Side-chain swaps in a minibinder against an AGC-kinase C-terminal domain-containing protein

The target was an AGC-kinase C-terminal domain-containing protein, or possibly one domain of it: MIGPTGAVRVMVATKPVDFRKGAEGLAALVRETIRADPFDGAIYVFRAKRADRIKLVYWDGTGVCLFAKRLEDGEFRWPKIEDGTMRLSATQFSALLEGLDWKRVHTKETPAPALPG

The starting minibinder was: NPLSKEDRPLYSRYAREDGRPVLRIYLKKDAPEDLQRVIRFFARRSPGVRTYEDPSGKHTVFAAPLPQ

Predicted starting complex, target first:
Amino acid sequence: MIGPTGAVRVMVATKPVDFRKGAEGLAALVRETIRADPFDGAIYVFRAKRADRIKLVYWDGTGVCLFAKRLEDGEFRWPKIEDGTMRLSATQFSALLEGLDWKRVHTKETPAPALPG
Amino acid sequence: NPLSKEDRPLYSRYAREDGRPVLRIYLKKDAPEDLQRVIRFFARRSPGVRTYEDPSGKHTVFAAPLPQ
Repeated sequence: MIGPTGAVRVMVATKPVDFRKGAEGLAALVRETIRADPFDGAIYVFRAKRADRIKLVYWDGTGVCLFAKRLEDGEFRWPKIEDGTMRLSATQFSALLEGLDWKRVHTKETPAPALPG
Repeated sequence: NPLSKEDRPLYSRYAREDGRPVLRIYLKKDAPEDLQRVIRFFARRSPGVRTYEDPSGKHTVFAAPLPQ
């Protein structure tokens, strides 16, 4: 479901999945694990058991698209919420793609006057 | 050692534009294609995102509005 503002939803599945699946296999996991429609225009994020890897899957209107990233050092930080999904803000999504600890940059409040980092 | 932020394929900064808070997402023009696709998809489907080139010409900038 798209939020009230119409902004794209970025949804993270917190349970690890098997990354040998391709784009279609991950789209099936959106239905099975998140219980959502993989063609609804949201971006769905999955993690592997090894916390250095993510994959995103999304439908862009013409096909199922995949983005995958592996950190050379460090690990993505995931919530300790067991099964479920959570929505990321734009700031958290950007931090996730950079490989930063996106949970620590998501503060509800808008940006501080001083720049981060 | 990694290069400066500006040499990364993607980085972001908080900023203000027209008095409103935004997240500026800097995407290098030579960033990997899959990264470019997902960032452009995000920007296209997020209302109010402005798109422009940074002064160096090395980045496309997406300025996404933040809640006030």

All structures and outcomes here were computed, and none was confirmed by experiment.

Step 1. Seemingly, the variant with Y14->L and F41->A had far lower predicted affinity than the starting design, which served as the first reference. Binder Y14, on the first strand, had rested against target T91, while F41, on the helix, had lain among target G41, I43, Y58 and D60. The variant could not be placed reliably on the target. Losing the broadly engaged phenyl ring was a plausible cause, but the paired swaps could not be judged separately.

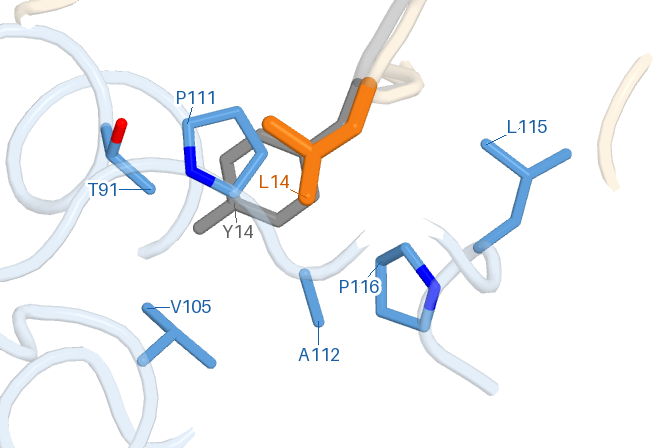
Y14->L laid onto the earlier design's pose, with the old side chain gray, the new one orange and target residues, including T91, V105 and P111, blue. The close-ups each come from a single predicted structure, whose polar contacts are dashed; the text follows the consensus of the predictions, so the two can differ.

Step 2. Should the binder carry S12->I, the prediction ran, its affinity would fall. Binder S12, on the first strand, had hydrogen-bonded to target S94 and E98, with a backbone hydrogen bond to E98 as well. Isoleucine has no hydroxyl to offer these polar partners, which may explain why no dependable binding arrangement emerged.

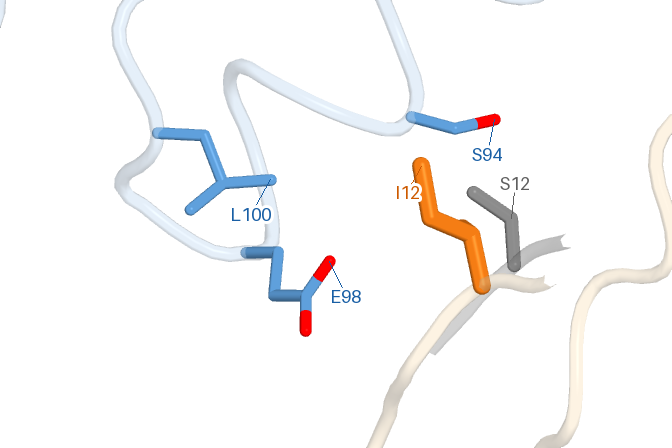
S12->I beside target S94, E98 and L100.

Step 3. Relative to the reference, R45->Q did not appreciably alter the predicted association. Arginine and glutamine at this helix position both leaned on target V8, suggesting that the contact needed only the aliphatic stem they share, and not a positive charge. The reference kept R45.

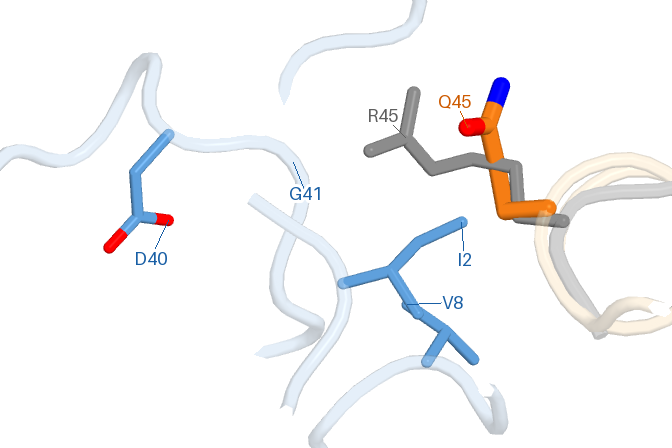
R45->Q with target I2, V8, D40 and G41.

Step 4. The F42->D variant's computed affinity appeared far lower than that of the reference. From the binder helix, F42 had reached into a hydrophobic patch formed by target V8, V10, I43, A90 and F93. With aspartate, the binder's position became uncertain. Burying a carboxylate means stripping away its water, and these nonpolar neighbours probably offered nothing in return.

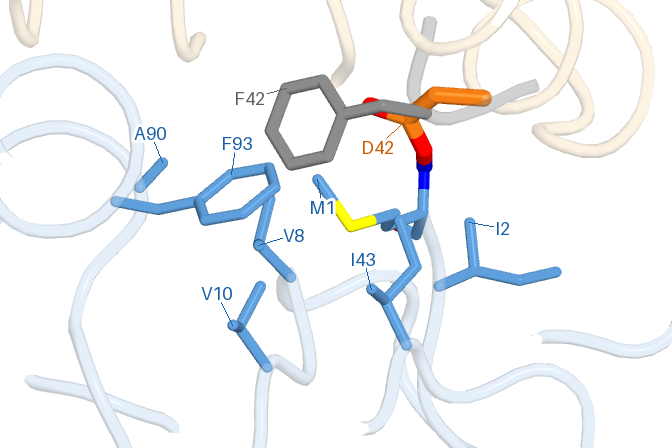
F42->D among target residues including V8, V10, I43, A90 and F93.

Step 5. With Y11->W in the binder, affinity was expected to hold about steady. Either ring at this strand position only grazed target E98. Contacts appeared elsewhere, between binder L10 and target E98 and between binder S46 and target A7, but they brought no clear benefit, and the swap was not retained.

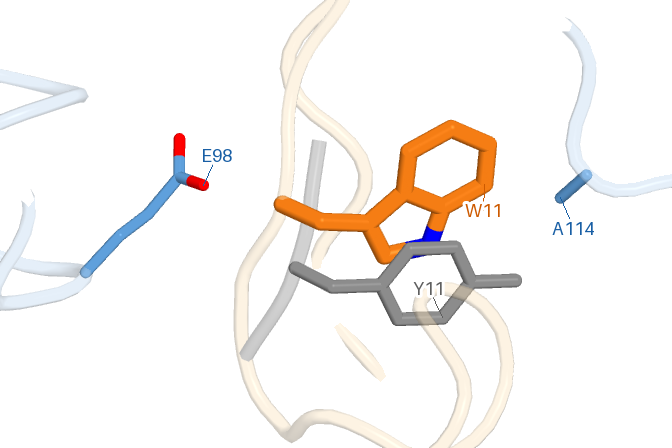
Y11->W near target E98 and A114.

Step 6. Relative to the reference, L35->K together with R37->G greatly weakened the modelled association. On the binder helix, L35 had packed against target F67, whereas R37 had only brushed target Y58 and L66. The variant had no trustworthy placement. Lysine may have suited the aromatic surface poorly, and flexible glycine may have loosened the helix, but neither effect was isolated.

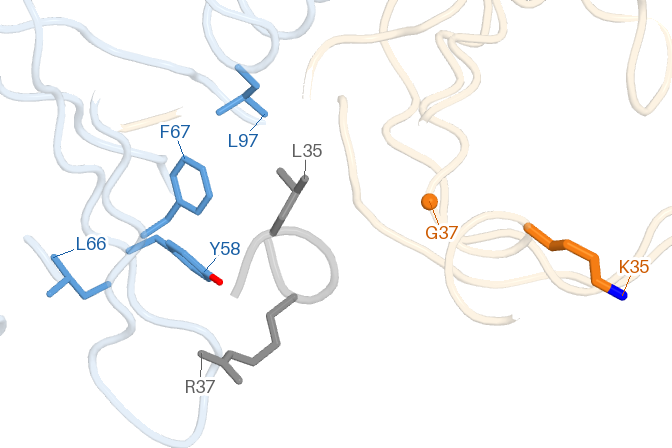
L35->K and R37->G laid onto the earlier design's pose, with target Y58, L66, F67 and L97.

Step 7. The D34->M variant seemingly had much lower predicted affinity than the reference. Binder D34, in the helix, had lain against target F67, and methionine left the complex poorly defined. That contact did not explain the result, since methionine usually suits an aromatic neighbour. The aspartate might have helped stabilize the binder's own helix.

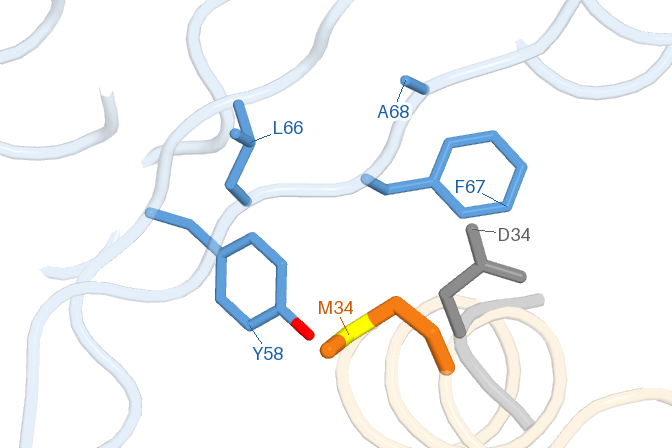
D34->M beside target Y58, L66, F67 and A68.

Step 8. Were the binder to carry L35->P, its affinity was predicted to fall steeply. Leucine had covered part of target F67, but the proline variant found no convincing fit. Proline lacks the amide hydrogen that a helix uses for bonding, so it may have distorted the binder helix as well as removing leucine's packing.

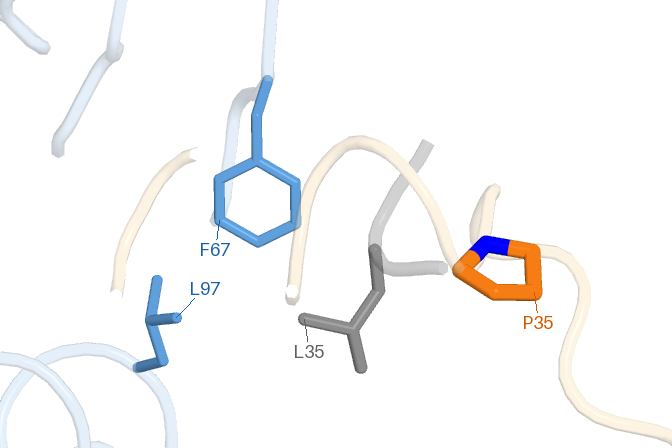
L35->P laid onto the earlier design's pose, near target F67 and L97.

Step 9. Compared with the reference, F41->S sharply weakened the computed association. The binder's ring had spread across target G41, I43, Y58 and D60, and without it no reliable complex was predicted. Serine was presumably too small and polar to cover that surface. Unlike step 1, this swap showed that replacing F41 alone could cause a large loss.

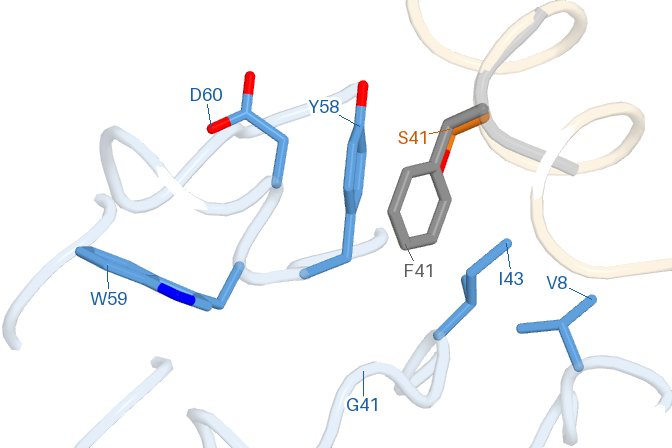
F41->S laid onto the earlier design's pose, with target residues including G41, I43, Y58 and D60.

Step 10. The V38->F variant's predicted affinity appeared to lie far below that of the reference. Binder V38, in the helix, had nestled against target Y58 and F67 and made a backbone hydrogen bond to Y58. Phenylalanine preserved the hydrophobic character, yet the binder could no longer be positioned with confidence. Its rigid ring was probably too bulky for the space.

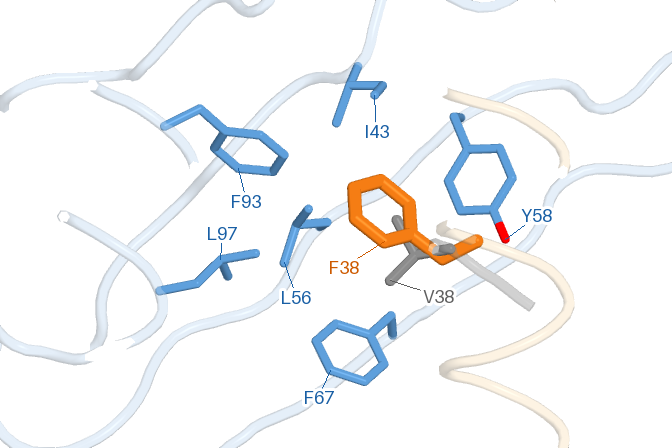
V38->F among target I43, L56, Y58, F67, F93 and L97.

Step 11. If the binder carried F41->N, its affinity was expected to drop a long way. No well-defined contacts replaced those of the ring with target G41, I43, Y58 and D60. Asparagine is larger than serine but still polar, so the two swaps together suggested a need for a broad nonpolar face here.

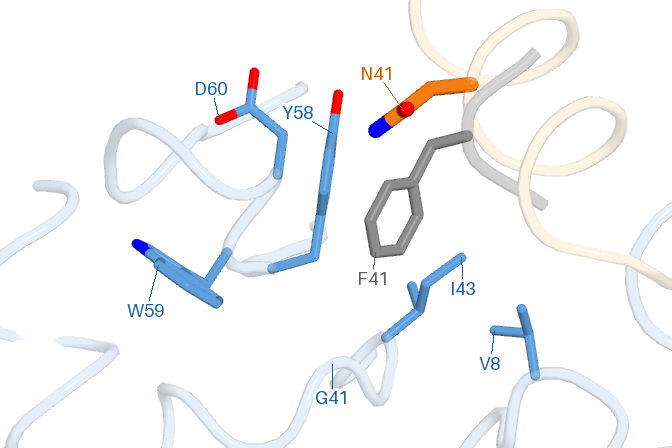
F41->N facing target V8, G41, I43, Y58, W59 and D60.

Step 12. Relative to the reference, V38->L strengthened the predicted association, and this variant became the new reference. Leucine kept valine's contacts with target Y58 and F67, including the backbone hydrogen bond, and also reached target I43, L56, F93 and L97. The binder shifted, and its I39 lost contact with target L97. Longer than valine and more adaptable than phenylalanine, leucine apparently filled a hydrophobic pocket without crowding it.

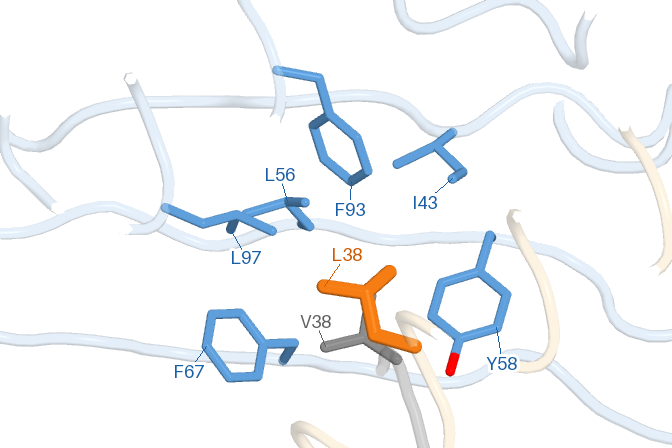
V38->L among target I43, L56, Y58, F67, F93 and L97.

Step 13. Seemingly, the variant with Y14->V and L35->Y had higher computed affinity than the reference, and both swaps were carried forward. Binder Y35 still lay against target F67 and added a hydrogen bond to target K69, while V14 only skimmed target T91, on which Y14 had rested. The binder moved again, bringing its L23 against target A90 and drawing its F42 away from target V10 and I43. Tyrosine's ring and hydroxyl plausibly suited the neighbouring aromatic and polar groups, although the gain could not be assigned to either swap alone.

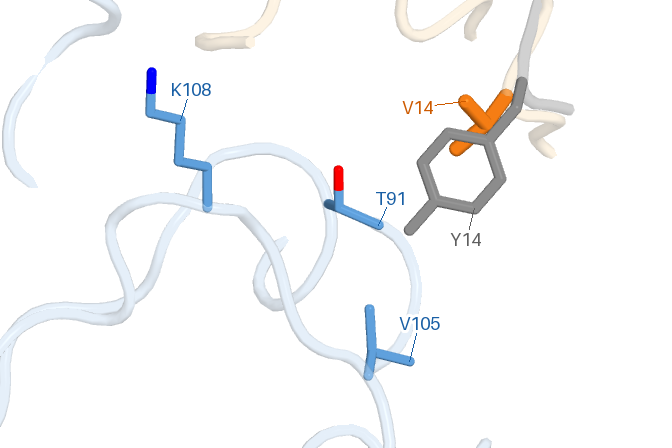
Y14->V with target T91, V105 and K108.

Step 14. Should the binder take on L38->D and S46->K, the prediction was that its affinity would fall greatly. Binder L38 had occupied the pocket lined by target I43, L56, Y58, F67, F93 and L97. Binder S46, in a loop, had touched target A7 and hydrogen-bonded to the backbone of target V8. The variant gave no credible docked arrangement. A charge in the hydrophobic pocket was a likely cause, though losing the serine hydroxyl could also have mattered.

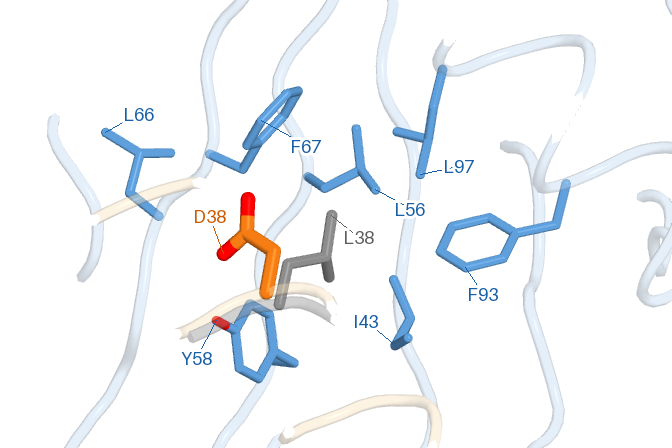
L38->D laid onto the earlier design's pose, with target residues including I43, L56, Y58, F67 and F93.

Step 15. Against the reference, V14->S greatly weakened the modelled association. Binder V14 had made only glancing contact with target T91, so the contacts did little to explain why the variant's placement became unreliable. Valine favors strands and nonpolar packing more than serine does, and it may have been supporting the binder's fold.

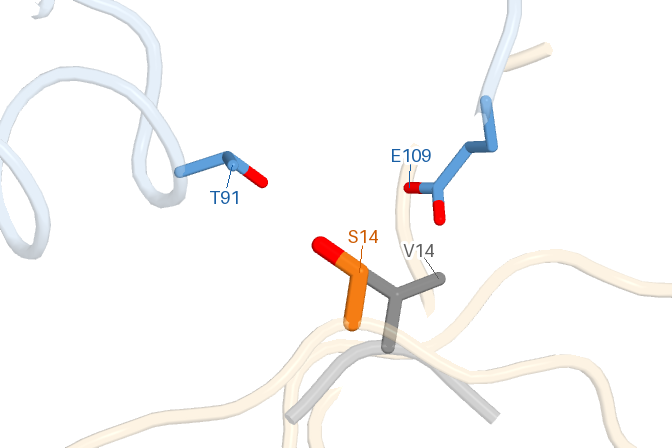
V14->S near target T91 and E109.

Step 16. The A64->L variant's predicted affinity appeared higher than that of the reference, which it replaced. On the binder's fourth strand, alanine had made no consistent target contact, and leucine only just reached target A90. Elsewhere, binder F41 gained contact with target V8, and binder F42 recovered target V10 and I43. The benefit may therefore have been indirect, with the larger side chain helping to seat the helix's aromatic rings.

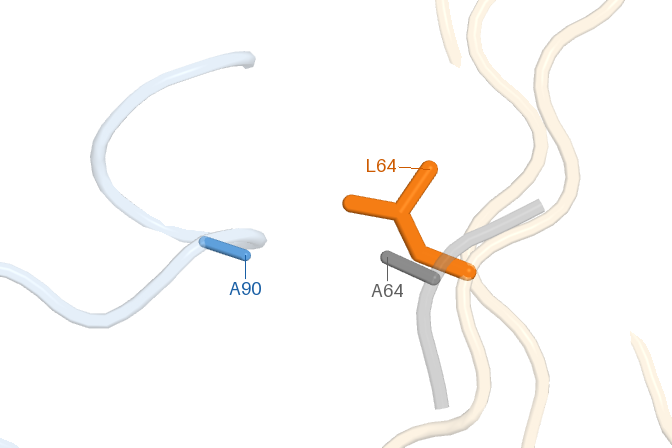
A64->L next to target A90.

Step 17. With L64->K in the binder, affinity was expected to fall sharply. Leucine had lightly touched target A90, and lysine left the binding geometry unresolved. So faint a contact hardly accounted for the loss. A charged group may instead have disturbed nonpolar packing that supported the interface.

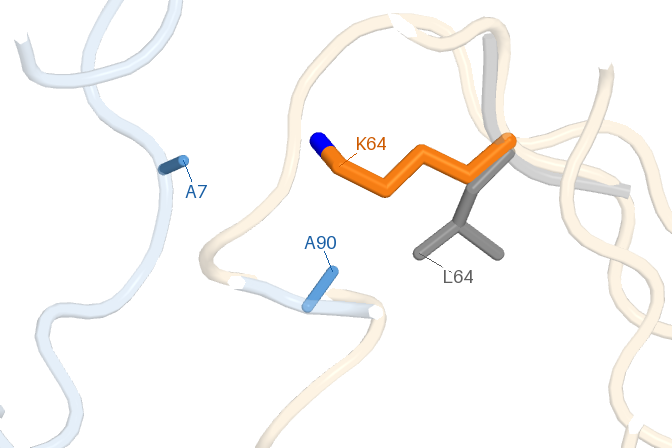
L64->K laid onto the earlier design's pose, near target A7 and A90.

Step 18. Relative to the reference, S12->K weakened the predicted association. The binder's lysine kept the backbone hydrogen bond to target E98, formed a salt bridge with that residue and lay along target T91, S94 and A95. However, serine's side-chain hydrogen bonds to S94 and E98 were gone. Together with step 2, this suggested that a compact hydroxyl was worth more here than a larger side chain, even one of complementary charge.

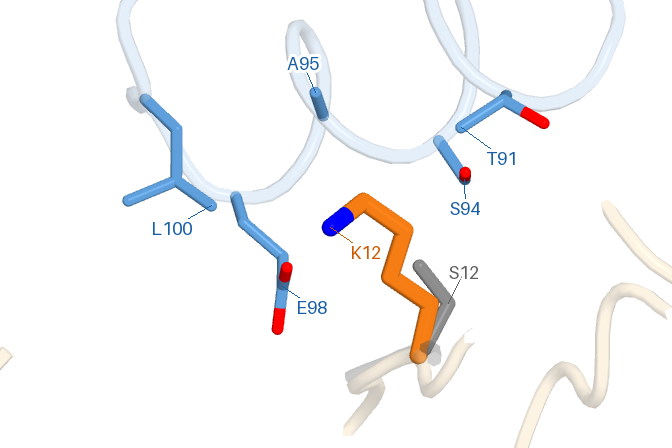
S12->K with target T91, S94, A95, E98 and L100.

The best design overall came from step 16 and carried Y14->V, L35->Y, V38->L and A64->L. It was predicted to bind far better than the starting design, and its interface was modelled with confidence.

Its sequence was: NPLSKEDRPLYSRVAREDGRPVLRIYLKKDAPEDYQRLIRFFARRSPGVRTYEDPSGKHTVFALPLPQ

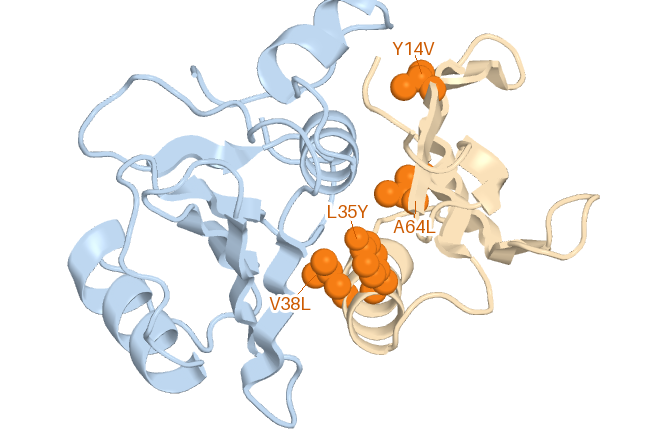
The whole final complex, with the target pale blue, the binder pale orange and the side chains that differ from the start as orange spheres.

Against this target, the predictions favored a binder helix presenting well-fitted hydrophobic side chains. Binder position 38 did best with leucine, reaching target I43, L56, Y58, F67, F93 and L97. Phenylalanine was favored at 41, against target V8, G41, I43, Y58 and D60, and at 42, against target V8, V10, I43, A90 and F93. Beside target F67, the best design kept D34 and carried Y35, which also hydrogen-bonded to target K69, although that tyrosine was only tried alongside V14.

On the binder's strands, the predictions favored a small hydrogen-bonding serine at 12, facing target S94 and E98, and nonpolar residues at 14 and 64. In the final complex, binder V14 rested against target E109. Binder L10 lay against target L97, and binder L23 against target A90 and T91, but neither was varied. Positions 11 and 45 each tolerated the one swap tried.

The changes to avoid in the binder, according to the predictions, were small or polar residues at 41, charge at 42 or 64 and probably at 38, a bulky ring at 38, proline at 35, methionine at 34, serine at 14, and isoleucine or lysine at 12.